# Exploring a minibinder for a 2'-5' RNA ligase family protein

The target is a 2'-5' RNA ligase family protein from Sphingomonadaceae.

Target sequence: MNDELCPIILTAQFDAKNQAWANKLRQTHFPAERNYLDAHLTLFHHLPPHHQAEIFAMCKNLCAQYAPLNAQIDRLIHLGRGVAYHVDCPALVHLRQEMAHAFHGLLTQQDQHKPRLHITIQNKVIPAEAKNLLENLQADFTPRDMTITGFAAHAYKGGPWELLKKWQFRGQIRAG

Starting binder: MARKLSKIQRKLYEENKASGKIRDPELYLEFLRRIDELVAKARERGDVEYLEQLGITEEYFEED

Predicted starting complex, target first:
């Protein structure tokens, strides 16, 4: 029985300072009984597990070629029932596009579209609460520099994510 | 008792098949059925974050 046919989620890793910052915001603002994930930046939501070796080889190869990427958290996003931060990183969009081309024939419909890179800190609240948070955060918002440090892959287990593997950028190519 | 694919997943499969974009059709169909299963369970338990991350709207759940 293969109840282990779990979609692979591919995310971008980012620097520890911003990870801690985003996690704290998520702990504060995401409803506690629904908050069982750390803050994350998703690149692909549903990669097929039967092609895991190919997917992992691509992540390894890109990380061997590129240095860590410069990104900026540059604005807030209103999610209706929550709030996210937008991540501006043209280099990461480019690498994501390279992966999408390499994964030709494997992508679900959602993953065929160019993503709006973001980190969610609140969801599943009433709209008034989301609006209040957005307004409070916007009043003090300044752009934040962020470093994209690698990739992580998880198996989606129908609720929880199970870490499969991480890769760190350690190459010489500077995108940007 | 094979589960019928959602309308959106059938459209995805047929478009990718017609354009020659599917590498392993049987494995791809199996994967799409599994995704439909996970999405249905997520909707049933109110996992809004999973559904929103996937861009899942009411259209996804429409029947033929």
């Amino acid at each position: 029985m293969n109840d282990e046919l779990c979609p692979i989620i591919l995310t971008a890793q980012f620097d520890a300072k911003n990870q801690a910052w985003a996690n704290k915001l998520r702990q504060t603002h995401f409803p506690a009984e629904r908050n069982y994930l750390d803050a994350h930046l998703t690149l692909f939501h549903h990669l097929p597990p039967h092609h895991q070796a190919e997917i992992f080889a691509m992540c390894k190869n890109l990380c061997a070629q590129y240095a860590p990427l410069n990104a900026q958290i540059d604005r807030l996003i209103h999610l209706g029932r929550g709030v996210a931060y937008h991540v501006d990183c043209p280099a990461l969009v480019h690498l994501r596009q390279e992966m999408a081309h390499a994964f030709h024939g494997l992508l679900t419909q959602q993953d065929q579209h160019k993503p709006r890179l973001h980190i969610t800190i609140q969801n599943k609240v009433i709209p008034a609460e989301a609006k209040n948070l957005l307004e409070n955060l916007q009043a003090d918002f300044t752009p934040r520099d962020m470093t994209i440090t690698g990739f992580a892959a998880h198996a989606y287990k129908g609720g929880p994510w199970e870490l499969l593997k991480k890769w760190q950028f350690r190459g010489q190519i500077r995108a940007g | 008792m094979a589960r019928k694919l959602s309308k959106i997943q059938r459209k995805l499969y047929e478009e990718n098949k017609a354009s020659g974009k599917i590498r392993d059709p049987e494995l791809y169909l199996e994967f799409l059925r599994r995704i439909d299963e996970l999405v249905a369970k997520a909707r049933e338990r109110g996992d809004v974050e999973y559904l929103e991350q996937l861009g899942i709207t009411e259209e996804y759940f429409e029947e033929d």

Every structure here, and every gain, loss or tie, is computed rather than measured.

## Phe31→Met and Glu49→Met

With the starting binder as the template, what do methionines do in helices 2 and 3?

Prediction: The mutant ranks worse. In the template, Phe31 rests against target Pro7 and His46 through Pro49, while Glu49 forms a salt bridge with target Arg26 and touches target Phe30. The mutant cannot be placed reliably. Flexible methionine may be a poor substitute for a flat ring, but either replacement could be responsible.

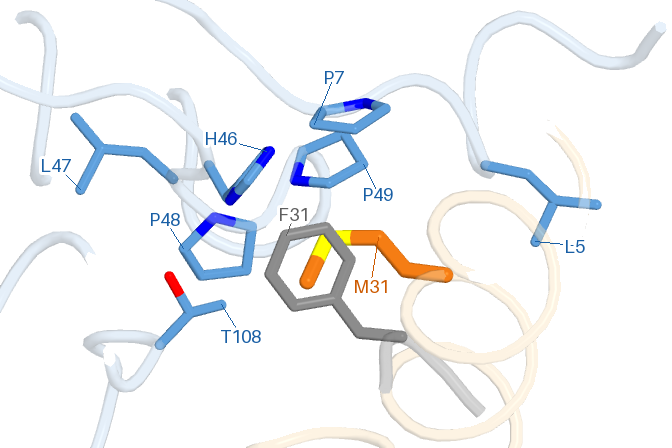
Phe31→Met, with the old side chain gray, the new one orange, and target residues including Pro7, Pro48 and Pro49 blue. These views use one predicted model apiece and draw its polar contacts as dashes; the text goes by what most predictions agree on, which may be fewer bonds.

## Ile22→Tyr and Ile35→Tyr

How does the binder respond when two isoleucines become tyrosines?

Prediction: It is expected to be a far weaker binder. Loop residue Ile22 only grazes target Gly105, whereas Ile35 in helix 2 sits against target His46. The larger rings may crowd the interface, though there is no dependable model of their contacts.

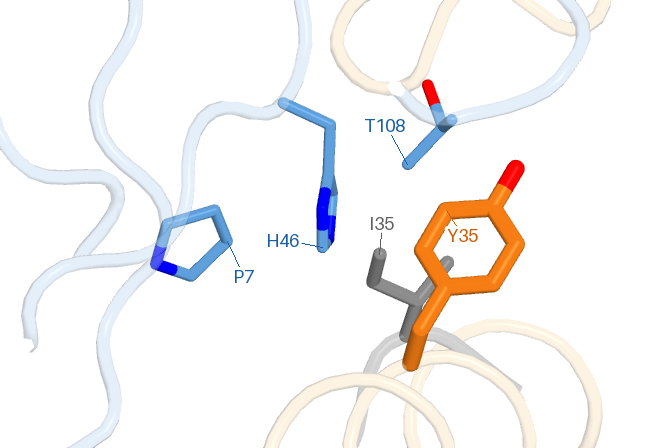
Ile35→Tyr with target Pro7, His46 and Thr108.

## Asp47→Pro and Glu49→Lys

What happens when two acidic residues around the start of helix 3 are replaced?

Prediction: Predicted binding is sharply reduced. The template's Asp47 hydrogen-bonds to target Tyr36, which a proline side chain cannot do, and lysine puts a positive charge where Glu49 pairs with target Arg26. Both are plausible costs, but the mutant's placement is uncertain.

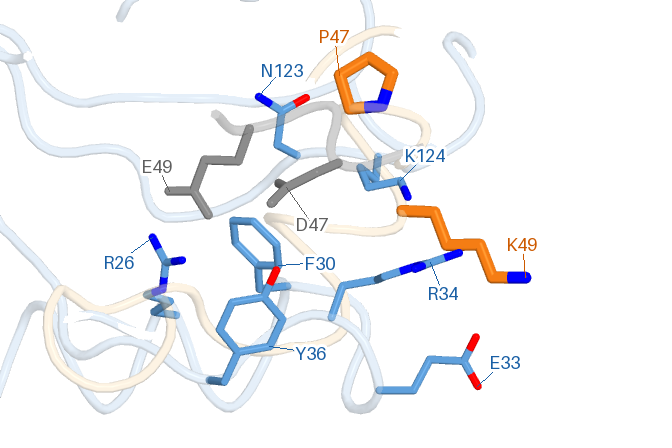
Asp47→Pro and Glu49→Lys overlaid on the template's pose, with target Arg26, Phe30 and Tyr36.

## Ile35→Tyr

What does the helix 2 tyrosine do alone?

Prediction: It is expected to hurt. No trustworthy complex emerges, but the space beside target His46 may suit isoleucine better than a bulky ring. The drop is smaller than with both tyrosines, suggesting that Tyr22 adds its own penalty.

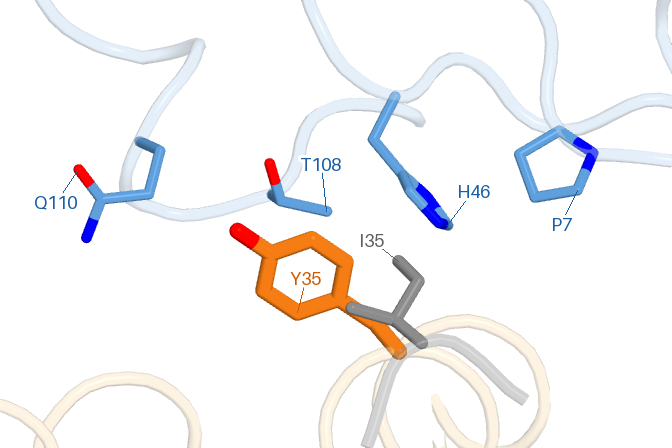
Ile35→Tyr with target Pro7, His46, Thr108 and Gln110.

## Glu49→Leu

Does the charge at binder position 49 matter?

Prediction: Predicted binding is essentially unchanged, and the template stays. Leucine gives up the salt bridge to target Arg26 but still lies against target Phe30. The charge pair therefore seems dispensable, perhaps because hydrophobic contact or shifts elsewhere compensate.

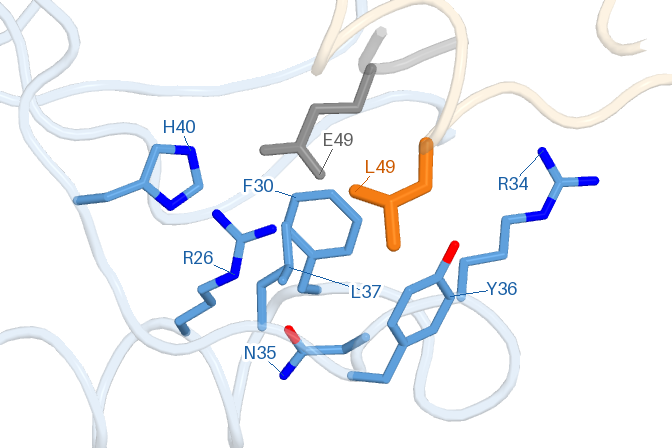
Glu49→Leu with target Arg26, Phe30 and their neighbors.

## Phe31→Ile and Val48→Glu

How does a branched side chain in helix 2 combine with an acid in helix 3?

Prediction: This mutant ranks far worse. It removes the ring lying against the target's prolines and puts a charge where Val48 meets target Lys124. Glutamate could in principle pair with that lysine, but no reliable structure shows this, and the two effects cannot be separated.

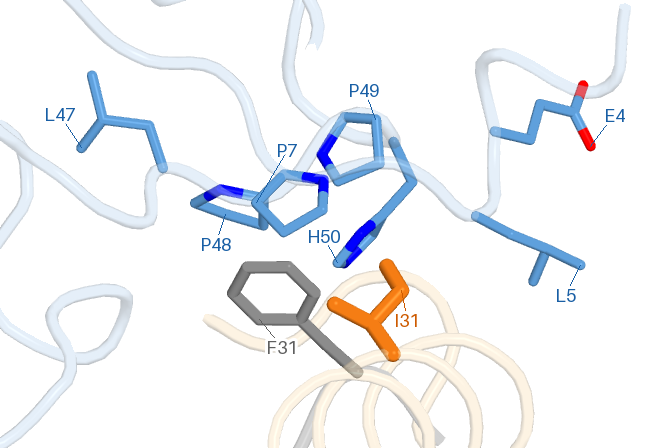
Phe31→Ile with target Pro7, Leu47, Pro48 and Pro49.

## Asp47→Thr

Can threonine stand in for aspartate in the loop before helix 3?

Prediction: The mutant is far inferior by the score. Asp47 hydrogen-bonds to target Tyr36, while threonine's contacts cannot be established. Since threonine can also form hydrogen bonds, aspartate's charge or its influence on loop shape probably matters.

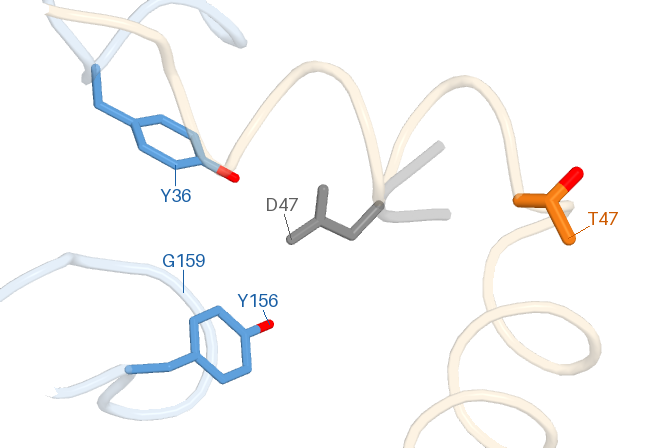
Asp47→Thr overlaid on the template's pose, with target Tyr36, Tyr156 and Gly159.

## Phe31→Tyr and Ile35→Arg

What comes of making helix 2 more polar?

Prediction: A weaker binder is expected. Tyrosine adds a hydroxyl to the ring facing the target's prolines, and arginine replaces the compact hydrophobic group against target His46. Burying either polar group could be costly, although the new arrangement is unresolved.

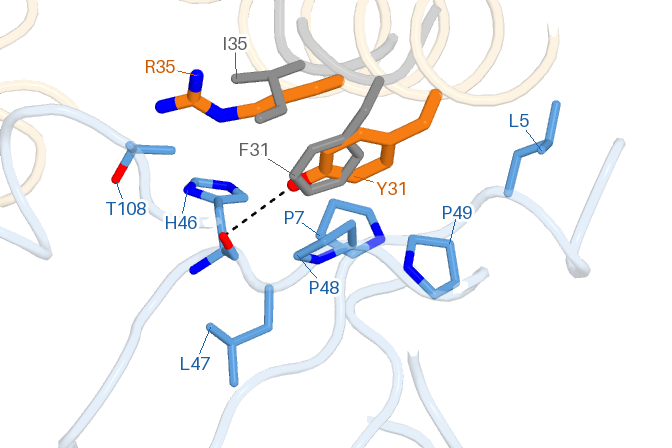
Phe31→Tyr and Ile35→Arg with target Pro7, His46, Pro48 and Pro49.

## Leu38→Val and Gln53→Tyr

What if a side chain shrinks in helix 2 while another grows in helix 3?

Prediction: The mutant ranks about level with the template and is not kept. Val38 retains leucine's contact with target Tyr156 but loses target Pro7. Gln53's hydrogen bonds to target His40 and Gln110 give way to tyrosine packing against target Ile9, Tyr156 and Trp161, plus a backbone hydrogen bond with target His45. Gains and losses may cancel.

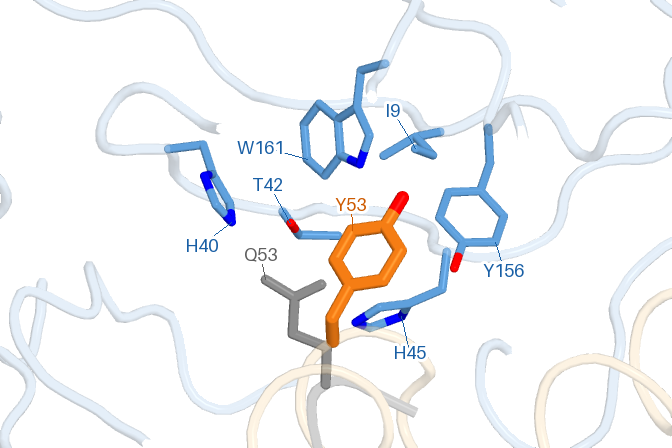
Gln53→Tyr with target Ile9, His45, Tyr156 and Trp161.

## Val48→Ala

What does trimming the start of helix 3 do?

Prediction: Predicted binding is improved, and this mutant becomes the template. Valine presses against target Lys124, whereas alanine only brushes it and target Asn123. The smaller side chain may let the helix settle more comfortably.

Elsewhere, binder Ile8 reaches target Gln109, and binder Asn16 engages target Gly105 and Leu107. Those contacts also appear in the preceding, neutral mutant, so they do not explain the gain by themselves.

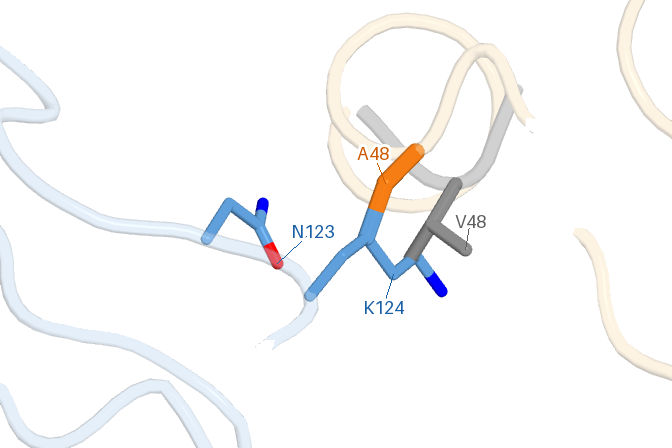
Val48→Ala with target Asn123 and Lys124.

## Lys21→Arg and Gln53→Glu

How do two conservative replacements, in the first loop and helix 3, fare?

Prediction: The pair ranks better and joins Ala48 in the template. Arg21 preserves lysine's contacts, including a salt bridge to target Glu54, and adds a hydrogen bond to the backbone of target His104. Gln53 only skims target His40 and His45 in the outgoing template, while Glu53 hydrogen-bonds to target His118. Binder Arg23 also regains a salt bridge to target Glu54. Arginine offers more hydrogen-bond donors and glutamate is a good acceptor, so either could contribute.

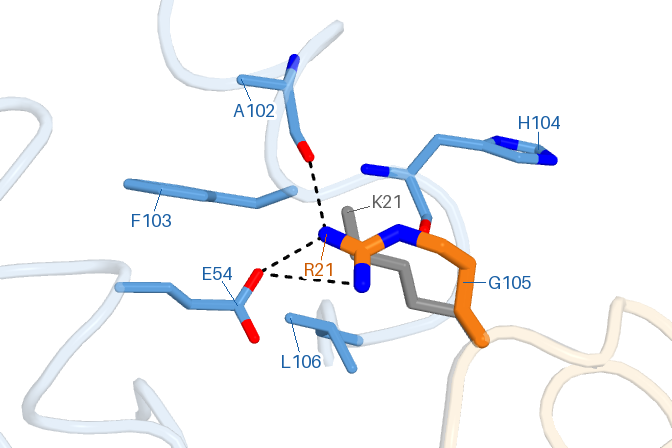
Lys21→Arg with target Glu54 and Ala102 through Leu106.

## Ala48→Ile and Glu53→Lys

What follows from added bulk and a charge reversal in helix 3?

Prediction: Together they are expected to hurt. Ile48, like alanine, hardly reaches target Lys124. Lys53 loses the hydrogen bond to target His118 and instead contacts target His40, His45 and Gln110. This histidine-rich patch may prefer an acid, though isoleucine's bulk could also be at fault.

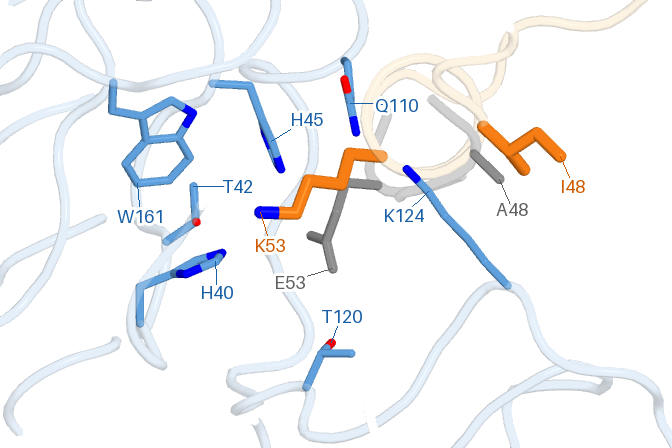
Ala48→Ile and Glu53→Lys with target His40, His45, Gln110 and Lys124.

## Leu54→Phe

How does an aromatic ring compare with leucine farther along helix 3?

Prediction: Phenylalanine is inferior by the score. It keeps leucine's contacts with target His45 and His46 but loses target Gln110. The bonds from binder Glu53 to target His118 and binder Arg23 to target Glu54 also disappear, suggesting that the ring nudges the binder out of position.

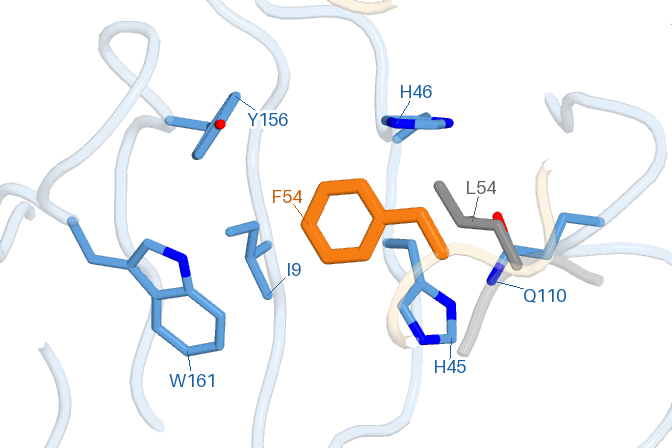
Leu54→Phe with target His45, His46 and Gln110.

## Asn16→Gln and Phe31→Asn

What about a longer amide in helix 1 and a new one in helix 2?

Prediction: Modelled binding falls steeply. In the template, Asn16 hydrogen-bonds to the backbone of target Gly105 and Leu107, and Phe31 covers the proline patch. Glutamine may overshoot those bonds, and asparagine offers the prolines little hydrophobic surface. Without a credible complex, both explanations remain tentative.

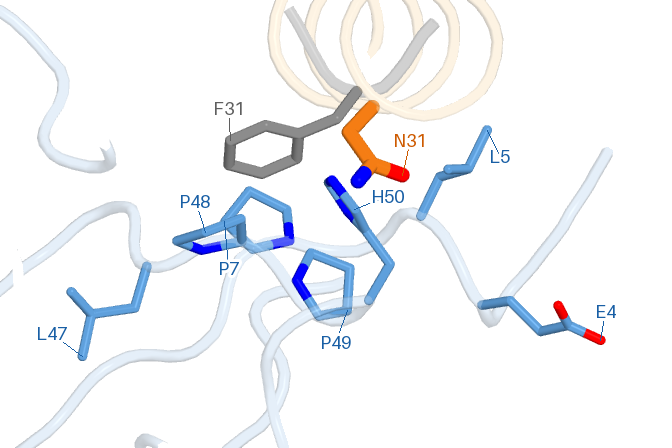
Phe31→Asn overlaid on the template's pose, with target Pro7, Pro48 and Pro49.

## Glu30→Val and Ile35→Phe

What is the effect of more hydrophobic surface on helix 2?

Prediction: The mutant ranks far below the template. Glu30 makes only glancing contact with target Leu5, and Ile35 leans on target His46. The new contacts are uncertain. A poorly fitting ring at 35 would echo the tyrosine result, but valine, a weak helix former, may share the blame.

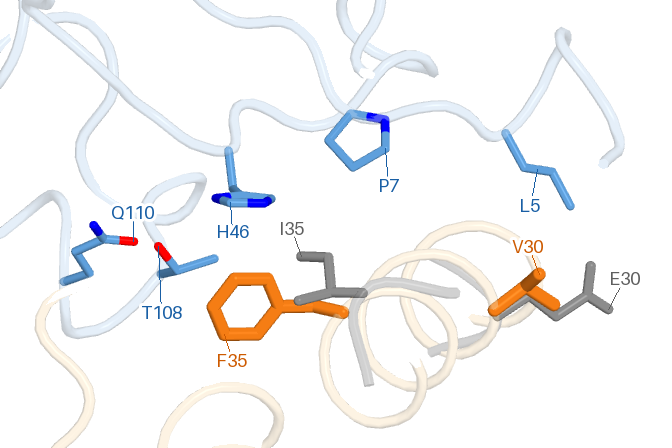
Glu30→Val and Ile35→Phe with target Leu5, Pro7 and His46.

## Leu12→Thr and Glu30→Ala

How do smaller side chains in helices 1 and 2 fare?

Prediction: The mutant is expected to be a stronger binder, and both replacements are kept. Thr12 touches target Thr108 as leucine does, while Ala30 nestles against target Leu5, which glutamate scarcely reaches. Binder Gln9 and Glu15 gain hydrogen bonds to target Gln110 and Gln109, respectively, although binder Arg23 loses its salt bridge. Less bulk may allow a closer fit, but neither replacement is tested alone.

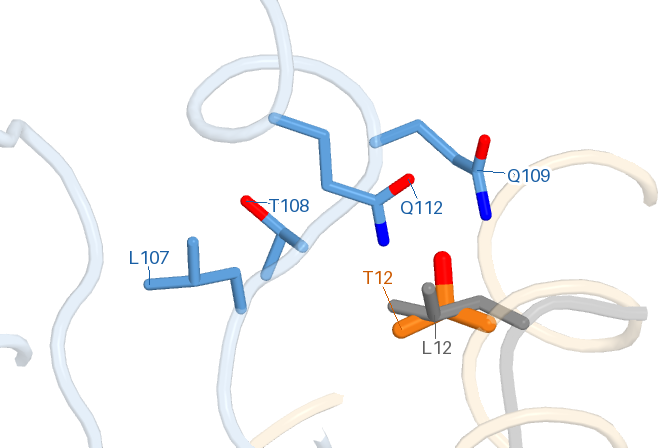
Leu12→Thr with target Leu107, Thr108, Gln109 and Gln112.

## The resulting design

The best design carries Leu12→Thr, Lys21→Arg, Glu30→Ala, Val48→Ala and Gln53→Glu. It ranks far better than the start, and its interface is predicted with confidence.

Final binder: MARKLSKIQRKTYEENKASGRIRDPELYLAFLRRIDELVAKARERGDAEYLEELGITEEYFEED

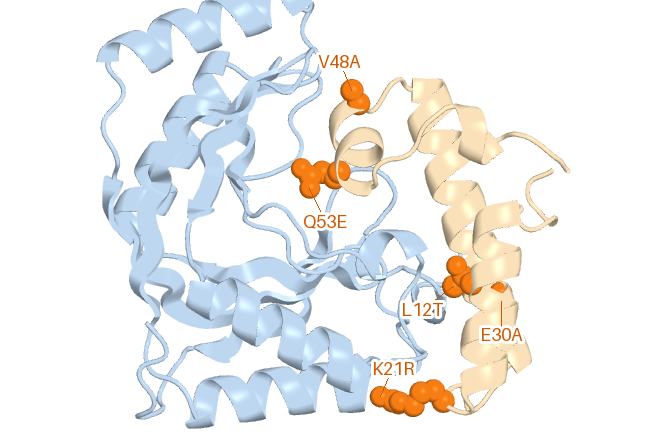
The final complex, with the target pale blue, the binder pale orange and the replaced side chains as orange spheres.

## What this target wants from a binder

The predictions favor a hydrophobic center with closely matched shapes: Phe31 against target Pro7, Pro48 and Pro49, Ile35 against target His46, and Leu54 against target His45 and His46. Every mutant lacking Phe31 ranks lower, though each carries a second replacement.

Around that center, they favor keeping Asp47, which meets target Tyr36 at the start and pairs with target Lys124 in the final model. The best design also uses Asn16 and Arg21 to bond to the target's backbone between Ala102 and Leu107, and Glu53 to reach target His45 and His118, although none of these is tested alone. Small residues are favored at binder position 48 and, jointly, at 12 and 30. Position 49 accepts glutamate or leucine, both touching target Phe30.

The predictions argue against aromatic rings at binder positions 35 and 54, against replacing Asp47 and, more tentatively, against giving up Phe31 or placing lysine at 53.